Side-chain swaps in a minibinder against a Sphingomonadaceae copper-binding protein

The starting design was a helical minibinder of 90 residues that laid its first two helices against strands and loops of a copper-binding protein from Sphingomonadaceae.

Target: MKATFSMRAAFMLLVTPIAASALAQGSRPAASAVKSGSGSGTITAVDAKGGTVTIKHGPIPTIGWPAMTMTFRASPPTLLKGLRSGQRVAFTAKAKGMTAEVTAISPH

Starting binder: SSEEEREKLEDMIEFLRMLAIEILKMKDPEIVKMNMRAALWVYRRILKAAKGNPEALAYARKLFLAGYESYKKVANDPELSKEAEAALAA

Predicted complex (target, then binder):
């Protein structure tokens, strides 16, 4: 009873308690649905060692994203080699679970 | 189906969480305003989709508010701020 309540209630109800650490939260169970789409924009930052790129991009309708600036993990990180802030790029993003990744990126 | 609608709501809430995190990290006022507009857009969709789900609404409100408080430290756009506060009051 106690273990079952704690485990099930904590997980089933943790949608809200995980919310209590919402912004600082590093993990949350997520749907495994993967959506992808092509976008374009301007690089505002590159962290080649950390494998991330920040892009000020236009809308990506196929995944339902408006125009915004977002930091993406590059998969693989070597996609970022030679890229720098200020470059215009076209990219493919995949949104899976709690993260969005860039899987293709090239200068325009 | 109600399973698909639950997944869509969870996706929107996760998207809002990602936007709030990005707003907290950003110091450029124009970038922060752009992302705050995106957060407002998805939050309004969550308000509609989570009707009758007070736990989801409370969680989404906390995410949106955290982003808004950080946005106010970096940027000042009276129209955007007015819209954000109206959404928080909804």
């Amino acid at each position: 009873m106690k273990a079952t309540f704690s485990m099930r209630a904590a997980f089933m109800l943790l949608v809200t308690p995980i919310a209590a650490s919402a912004l600082a939260q590093g993990s949350r169970p997520a749907a495994s649905a993967v959506k992808s789409g092509s976008g374009s924009g301007t690089i505002t930052a590159v962290d080649a060692k950390g494998g991330t790129v920040t892009i000020k991009h236009g809308p990506i309708p196929t995944i339902g994203w408006p125009a915004m600036t977002m930091t993406f993990r590059a998969s693989p990180p070597t996609l970022l080699k030679g890229l720098r802030s200020g470059q215009r790029v076209a990219f493919t993003a995949k949104a899976k679970g709690m993260t969005a990744e860039v899987t293709a990126i090239s200068p325009h | 189906s109600s399973e698909e609608e639950r997944e869509k709501l969870e996706d929107m809430i996760e998207f809002l969480r990602m936007l709030a995190i990005e707003i907290l990290k950003m110091k450029d006022p124009e970038i922060v305003k752009m992302n705050m507009r995106a957060a407002l857009w998805v939050y309004r969709r969550i308000l509609k989709a989570a009707k009758g789900n007070p736990e989801a609404l409370a969680y989404a409100r906390k995410l949106f508010l955290a982003g808004y408080e950080s946005y106010k430290k970096v940027a000042n756009d009276p129209e955007l701020s007015k819209e954000a506060e109206a959404a928080l009051a909804a």

On binder helix 1, F15, M18 and L19 covered a nonpolar patch formed by target W65, P66, M68 and M70. Binder E22 hydrogen-bonded to target T71, while N35 on helix 2 bonded to the backbone of target T69. All structures and effects on binding here are a prediction model's presumably reasonable guesses, and none was measured. Each round changed the best design so far, called the reference, and was judged against it. Swaps always name binder residues.

Round 1 tried N35T/E55S. N35 held its bond to the target T69 backbone, while E55 on helix 3 had no lasting contact. The pair was computed to be unfavorable, and the binder could not be placed reliably. Threonine may be too short to make that bond, although the two swaps were not separated.

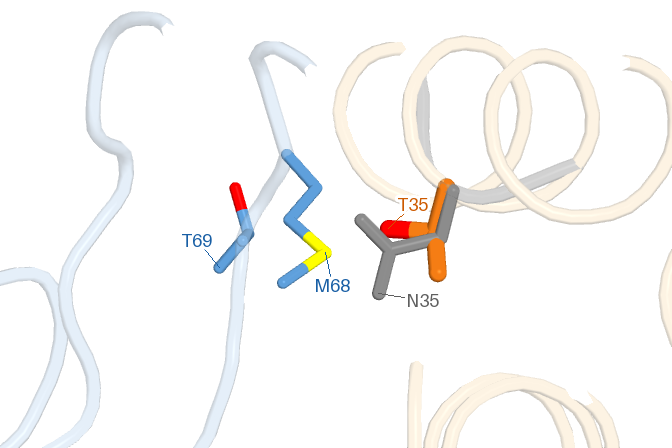
N35T overlaid on the earlier pose near target M68 and T69, with the old side chain gray, the new one orange and target residues blue. Each close-up shows one of several predicted models, with close polar atoms joined by dashes; only those that persist from model to model count as bonds in the text.

Round 2 combined E22R/I31V. E22 lay against target M70 and bonded to T71, and I31 on helix 2 touched target T69. The modelled interface deteriorated, leaving no dependable arrangement to inspect. Either the charge reversal or the shorter valine could have disturbed the fit along this strand.

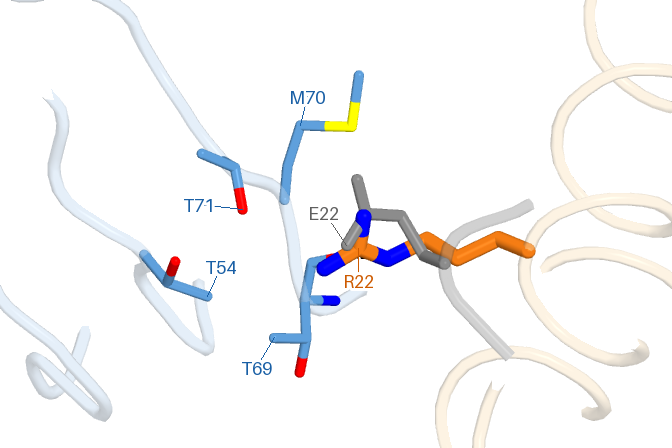
E22R beside target T54, T69, M70 and T71.

In round 3, M34W/N35S changed neighbors on helix 2. M34 rested on target K56, A67 and M68, and N35 on target T69. The result was computed to be unfavorable, with the binder's position uncertain. Both variants lacking N35 had now fared poorly, which suggests that its bond matters, but the bulky tryptophan could also have been responsible.

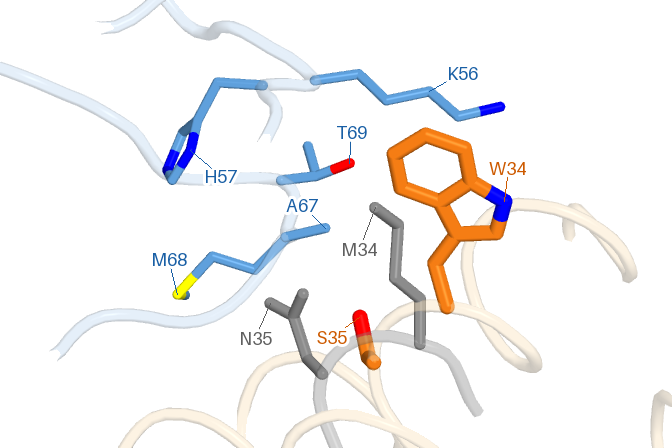
M34W/N35S with target K56, H57, A67, M68 and T69.

Round 4 made L24I, at a helix 1 position with no regular target partner. The modelled interface was about as good as before, so the start remained the reference. The binder shifted and its E22 gained a bond to the target T71 backbone, but I24 likewise found no partner.

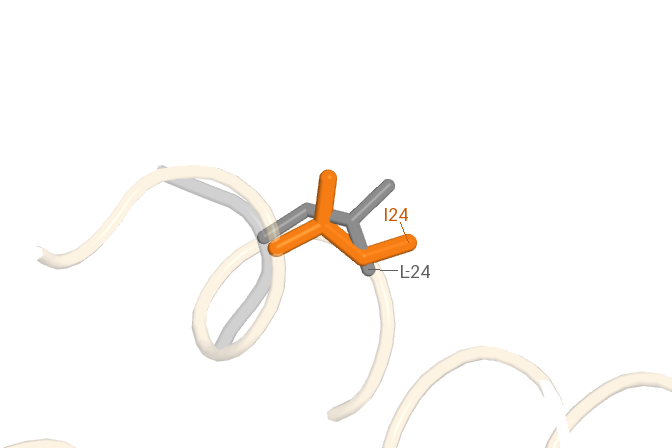
L24I, with the old binder overlaid on the new pose and no target residue near enough to draw.

Round 5 introduced E14N/L19I on helix 1, where E14 touched target M98 and L19 touched target M70. The modelled interface improved greatly, and this became the reference. N14 lay against target G97 and M98, and I19 against target M68. Binder M18 also reached target M98, while binder R17 touched target L23 and bonded to its backbone. A shorter, neutral amide and a differently branched hydrocarbon may have seated the helix better, though neither can take the credit alone.

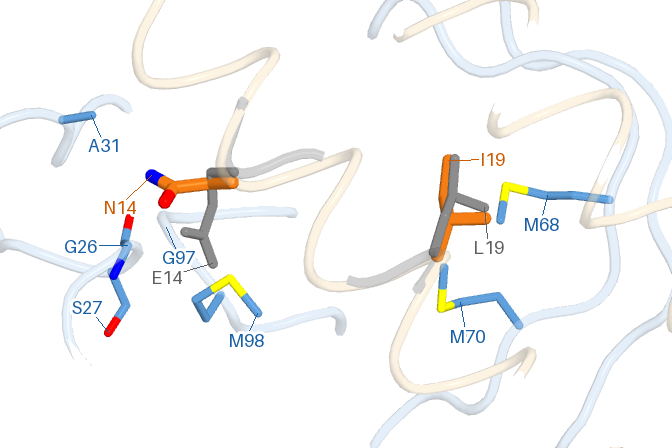
E14N/L19I among target residues including M68, M70, G97 and M98.

Round 6 tested M18F, replacing a methionine that sat among target W65, M70 and M98. This was computed to be strongly unfavorable. The binder moved, and F18 touched target M70 and A100 instead. A rigid ring probably could not follow a space that flexible methionine had filled.

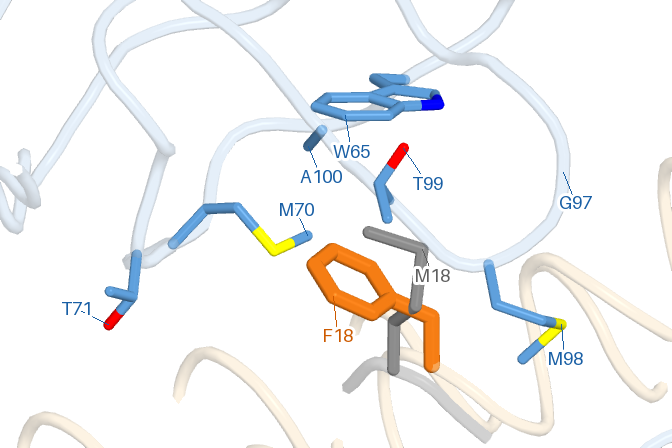
M18F with target residues including W65, M70, M98 and A100.

In round 7, A38E replaced a helix 2 alanine that just grazed target P66, A67 and M68. The modelled interface deteriorated sharply, and no trustworthy placement emerged. Glutamate likely brought too much bulk to a tight spot, along with a charge that is costly to bury.

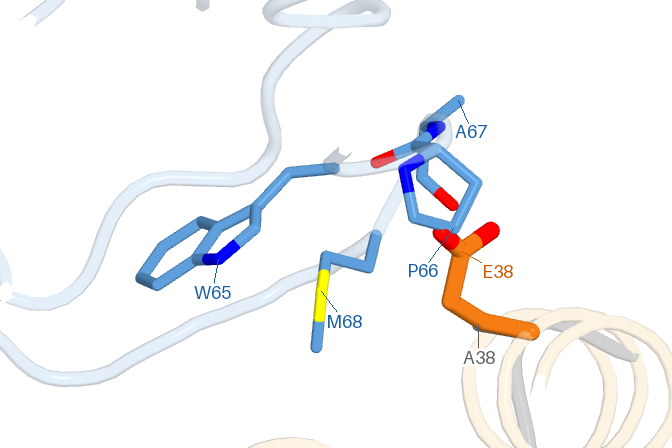
A38E overlaid on the earlier pose, with target W65, P66, A67 and M68.

Round 8 turned to helix 3 with Y59E. The tyrosine had hydrogen-bonded to the backbone of target A22. The swap was computed to be favorable and joined E14N/L19I in the reference. E59 only brushed target G26, so the contacts do not explain the gain.

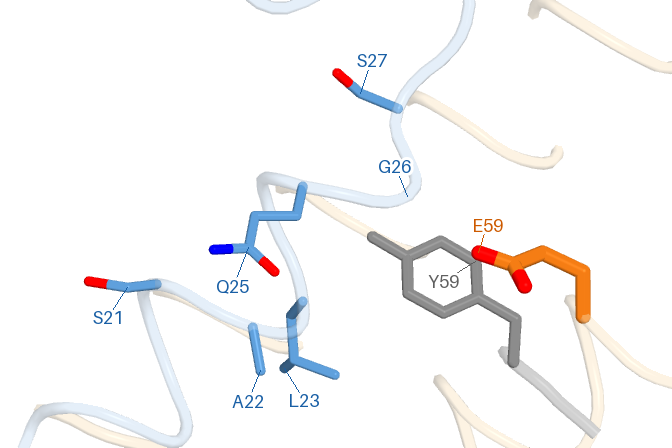
Y59E near target residues including A22, L23 and G26.

Round 9 tried E22Y. The glutamate lay on target M70 and T71, bonding to both the side chain and backbone of T71. A large deterioration of the modelled interface followed. Y22 kept those contacts and added target T69, yet binder N14, M26 and I31 lost target M98, T69 and K56, respectively. Making room for the ring may have loosened the packing elsewhere.

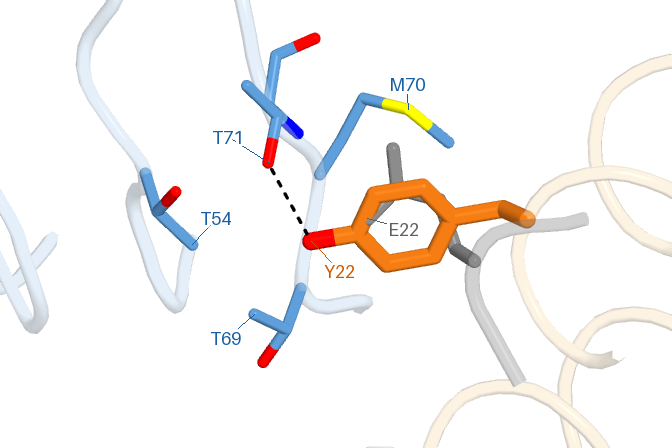
E22Y beside target T54, T69, M70 and T71.

Round 10 paired D11W/A38M. D11 on helix 1 lightly touched target A30 and K35, and A38 skimmed target P66 through M68. The pair was computed to be highly unfavorable and gave no reliable structure for the complex. Crowding at position 38 would fit both this result and A38E, but the tryptophan may have contributed.

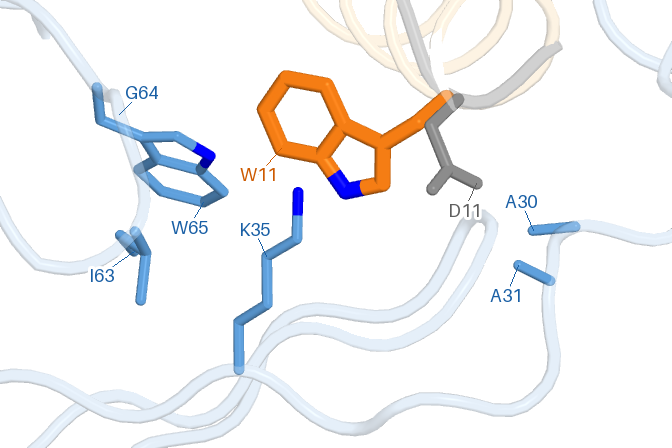
D11W overlaid on the earlier pose, near target residues including A30, K35 and W65.

In round 11, E55L altered a helix 3 residue with no persistent target contact. The computed effect was roughly neutral, and the swap was not kept. L55 also stayed clear of the target, which probably explains the tolerance, although binder M18 lost its contact with target M70.

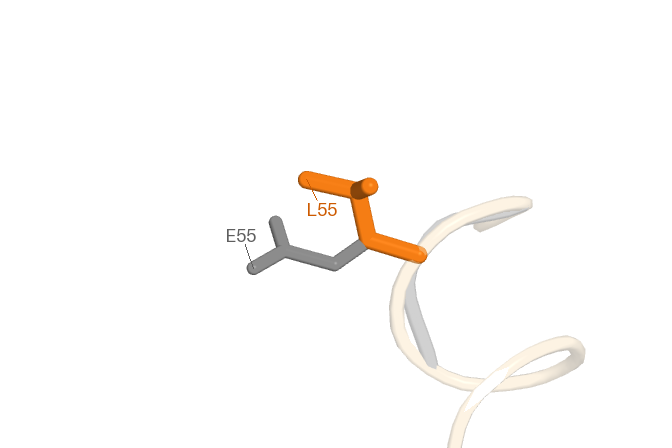
E55L, with the old binder overlaid on the new pose and no target residue in drawing range.

Round 12 made R17V on helix 1. The arginine bonded to the backbone of target L23 and G26 and lay against these, S27 and M98. The modelled interface came out about even, and the reference stood. In a shifted pose, V17 touched target R8 and M98. Binder E10 and D11 formed salt bridges with target R8 and K35, respectively, and binder I13 met target R8, while binder M18 lost target W65. The gains may have offset the losses.

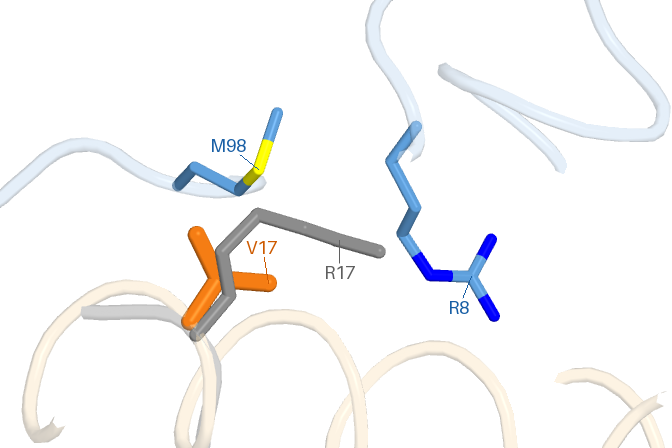
R17V with target R8 and M98, the old binder overlaid on the new pose.

Round 13 combined R17W/W41S, replacing the same arginine and a helix 2 tryptophan that rested on target P66. Little overall change was computed, and neither swap was retained. The binder shifted, with W17 on target F11 and M98 and S41 lacking a steady partner. Binder N14, M18 and I21 gained target G97, T99 and F11, respectively, though M18 lost target W65. Repositioning again seems to have compensated.

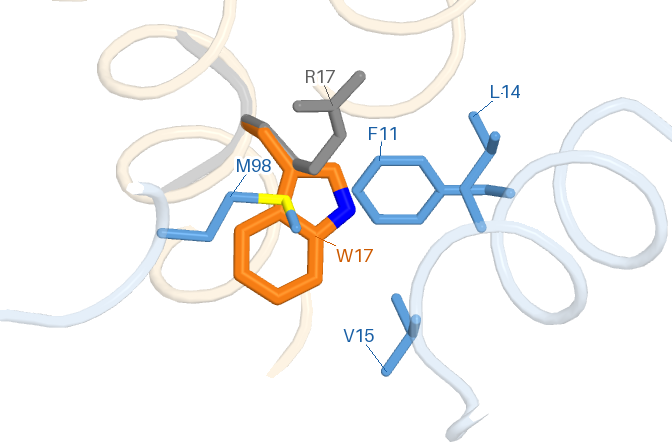
R17W with target F11, L14, V15 and M98, the old binder overlaid on the new pose.

Round 14 tested N14D. In this reference, N14 touched target M98 and bonded to the target R28 backbone. The modelled interface held about level, and asparagine stayed. D14 kept only the M98 contact, suggesting that neither the bond nor a neutral side chain was essential here.

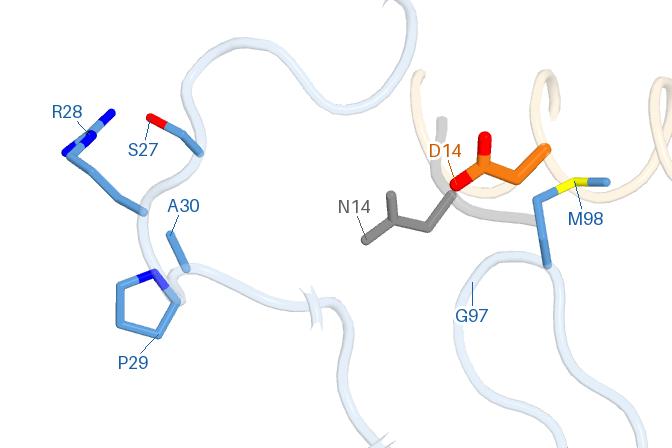
N14D near target residues including R28, G97 and M98.

Round 15 returned to L24I, with the leucine now touching target L23. The swap was computed to be about neutral and was left out. I24 kept that contact, while binder I31 lost target K56. As in round 4, the two isomers appeared interchangeable.

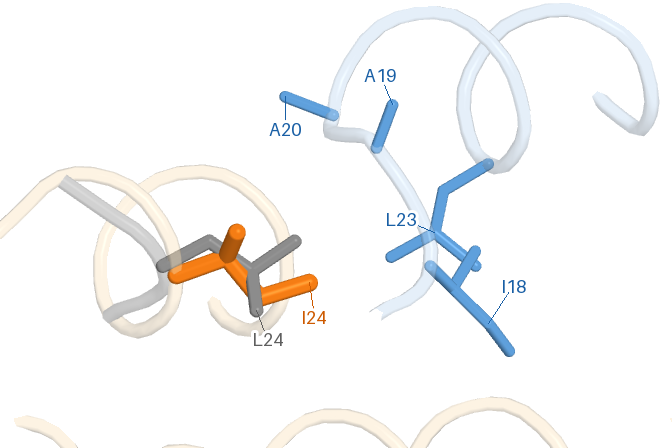
L24I with target I18, A19, A20 and L23.

In round 16, A20F enlarged a helix 1 residue that only just reached target L23. The modelled interface was no better or worse to speak of, so alanine remained. F20 settled against target L23 and binder A38 against target P66, while binder I31 lost target K56. There seemed to be room for a ring but little reward for it.

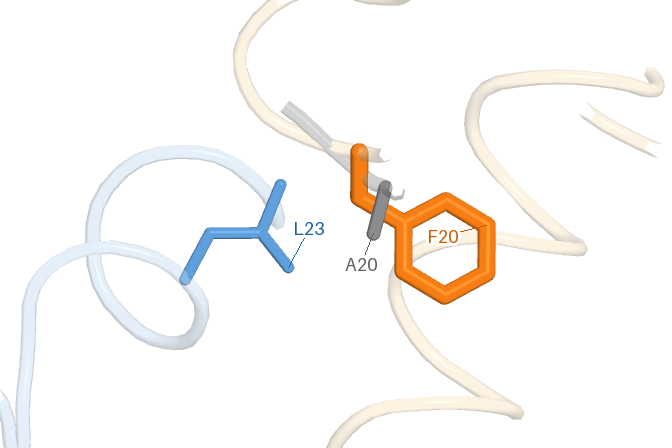
A20F beside target L23.

Round 17 tried F15L, where the phenylalanine covered target W65, P66 and M68. The modelled interface improved, and the swap entered the reference. L15 kept target W65 and M68, while binder A38 now lay against target P66. Binder D11 gained a salt bridge to target K35, and binder N14 reached target G97. The smaller side chain plausibly let both helices settle while still covering the nonpolar patch.

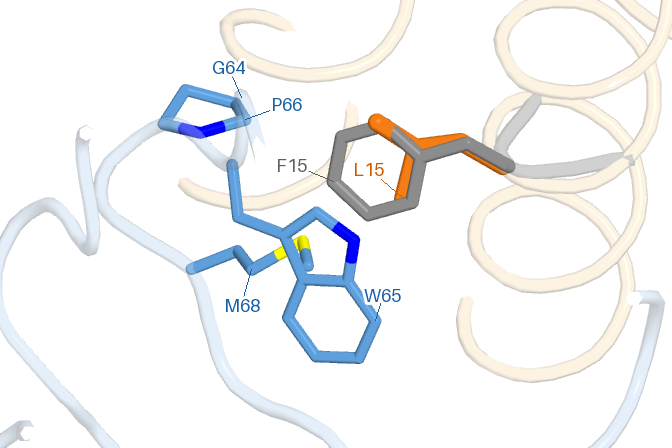
F15L with target G64, W65, P66 and M68, the old binder overlaid on the new pose.

Round 18 made R45L on helix 2, where the arginine had no consistent target contact. The computed outcome was essentially unchanged, and the reference was kept. L45 made no such contact either, so this position probably contributed little.

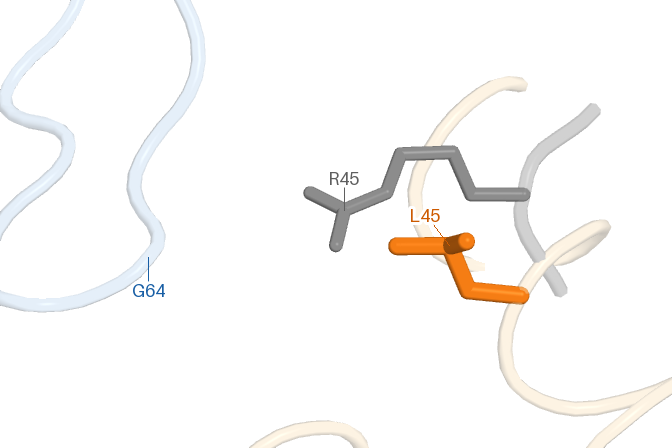
R45L near target G64.

The best design was the round 17 reference, carrying E14N/F15L/L19I/Y59E. Its interface was predicted with confidence and was computed to be far more favorable than that of the start.

Final binder: SSEEEREKLEDMINLLRMIAIEILKMKDPEIVKMNMRAALWVYRRILKAAKGNPEALAEARKLFLAGYESYKKVANDPELSKEAEAALAA

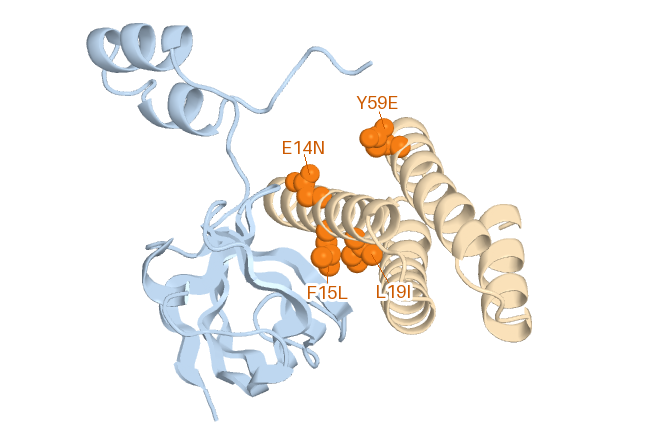
The final complex, with the target pale blue, the binder pale orange and the side chains that differ from the start as orange spheres.

The predictions favor a binder that covers target W65, P66, M68, M70 and M98 with medium-sized nonpolar side chains: leucine at 15, methionine at 18 and isoleucine at 19. Phenylalanine did less well at both 15 and 18. A short polar residue at 14, asparagine or aspartate, suits the spot beside target M98, though the gain from shortening it was never separated from L19I. Glutamate was preferred to tyrosine at 59 for no evident reason.

Along the target strand, the favored design keeps binder E22 bonded to target T71 and binder N35 to the target T69 backbone, with binder M26, I31 and M34 packed around them. The case for N35 rests on paired swaps only. Binder D11 adds a salt bridge to target K35, and a small A38 fits against target P66 alongside binder W41 and V42. The predictions argue most clearly against phenylalanine at 18, tyrosine at 22 and a larger, charged residue at 38, whereas positions 17, 20, 24, 41, 45 and 55 each tolerated a change without computed benefit.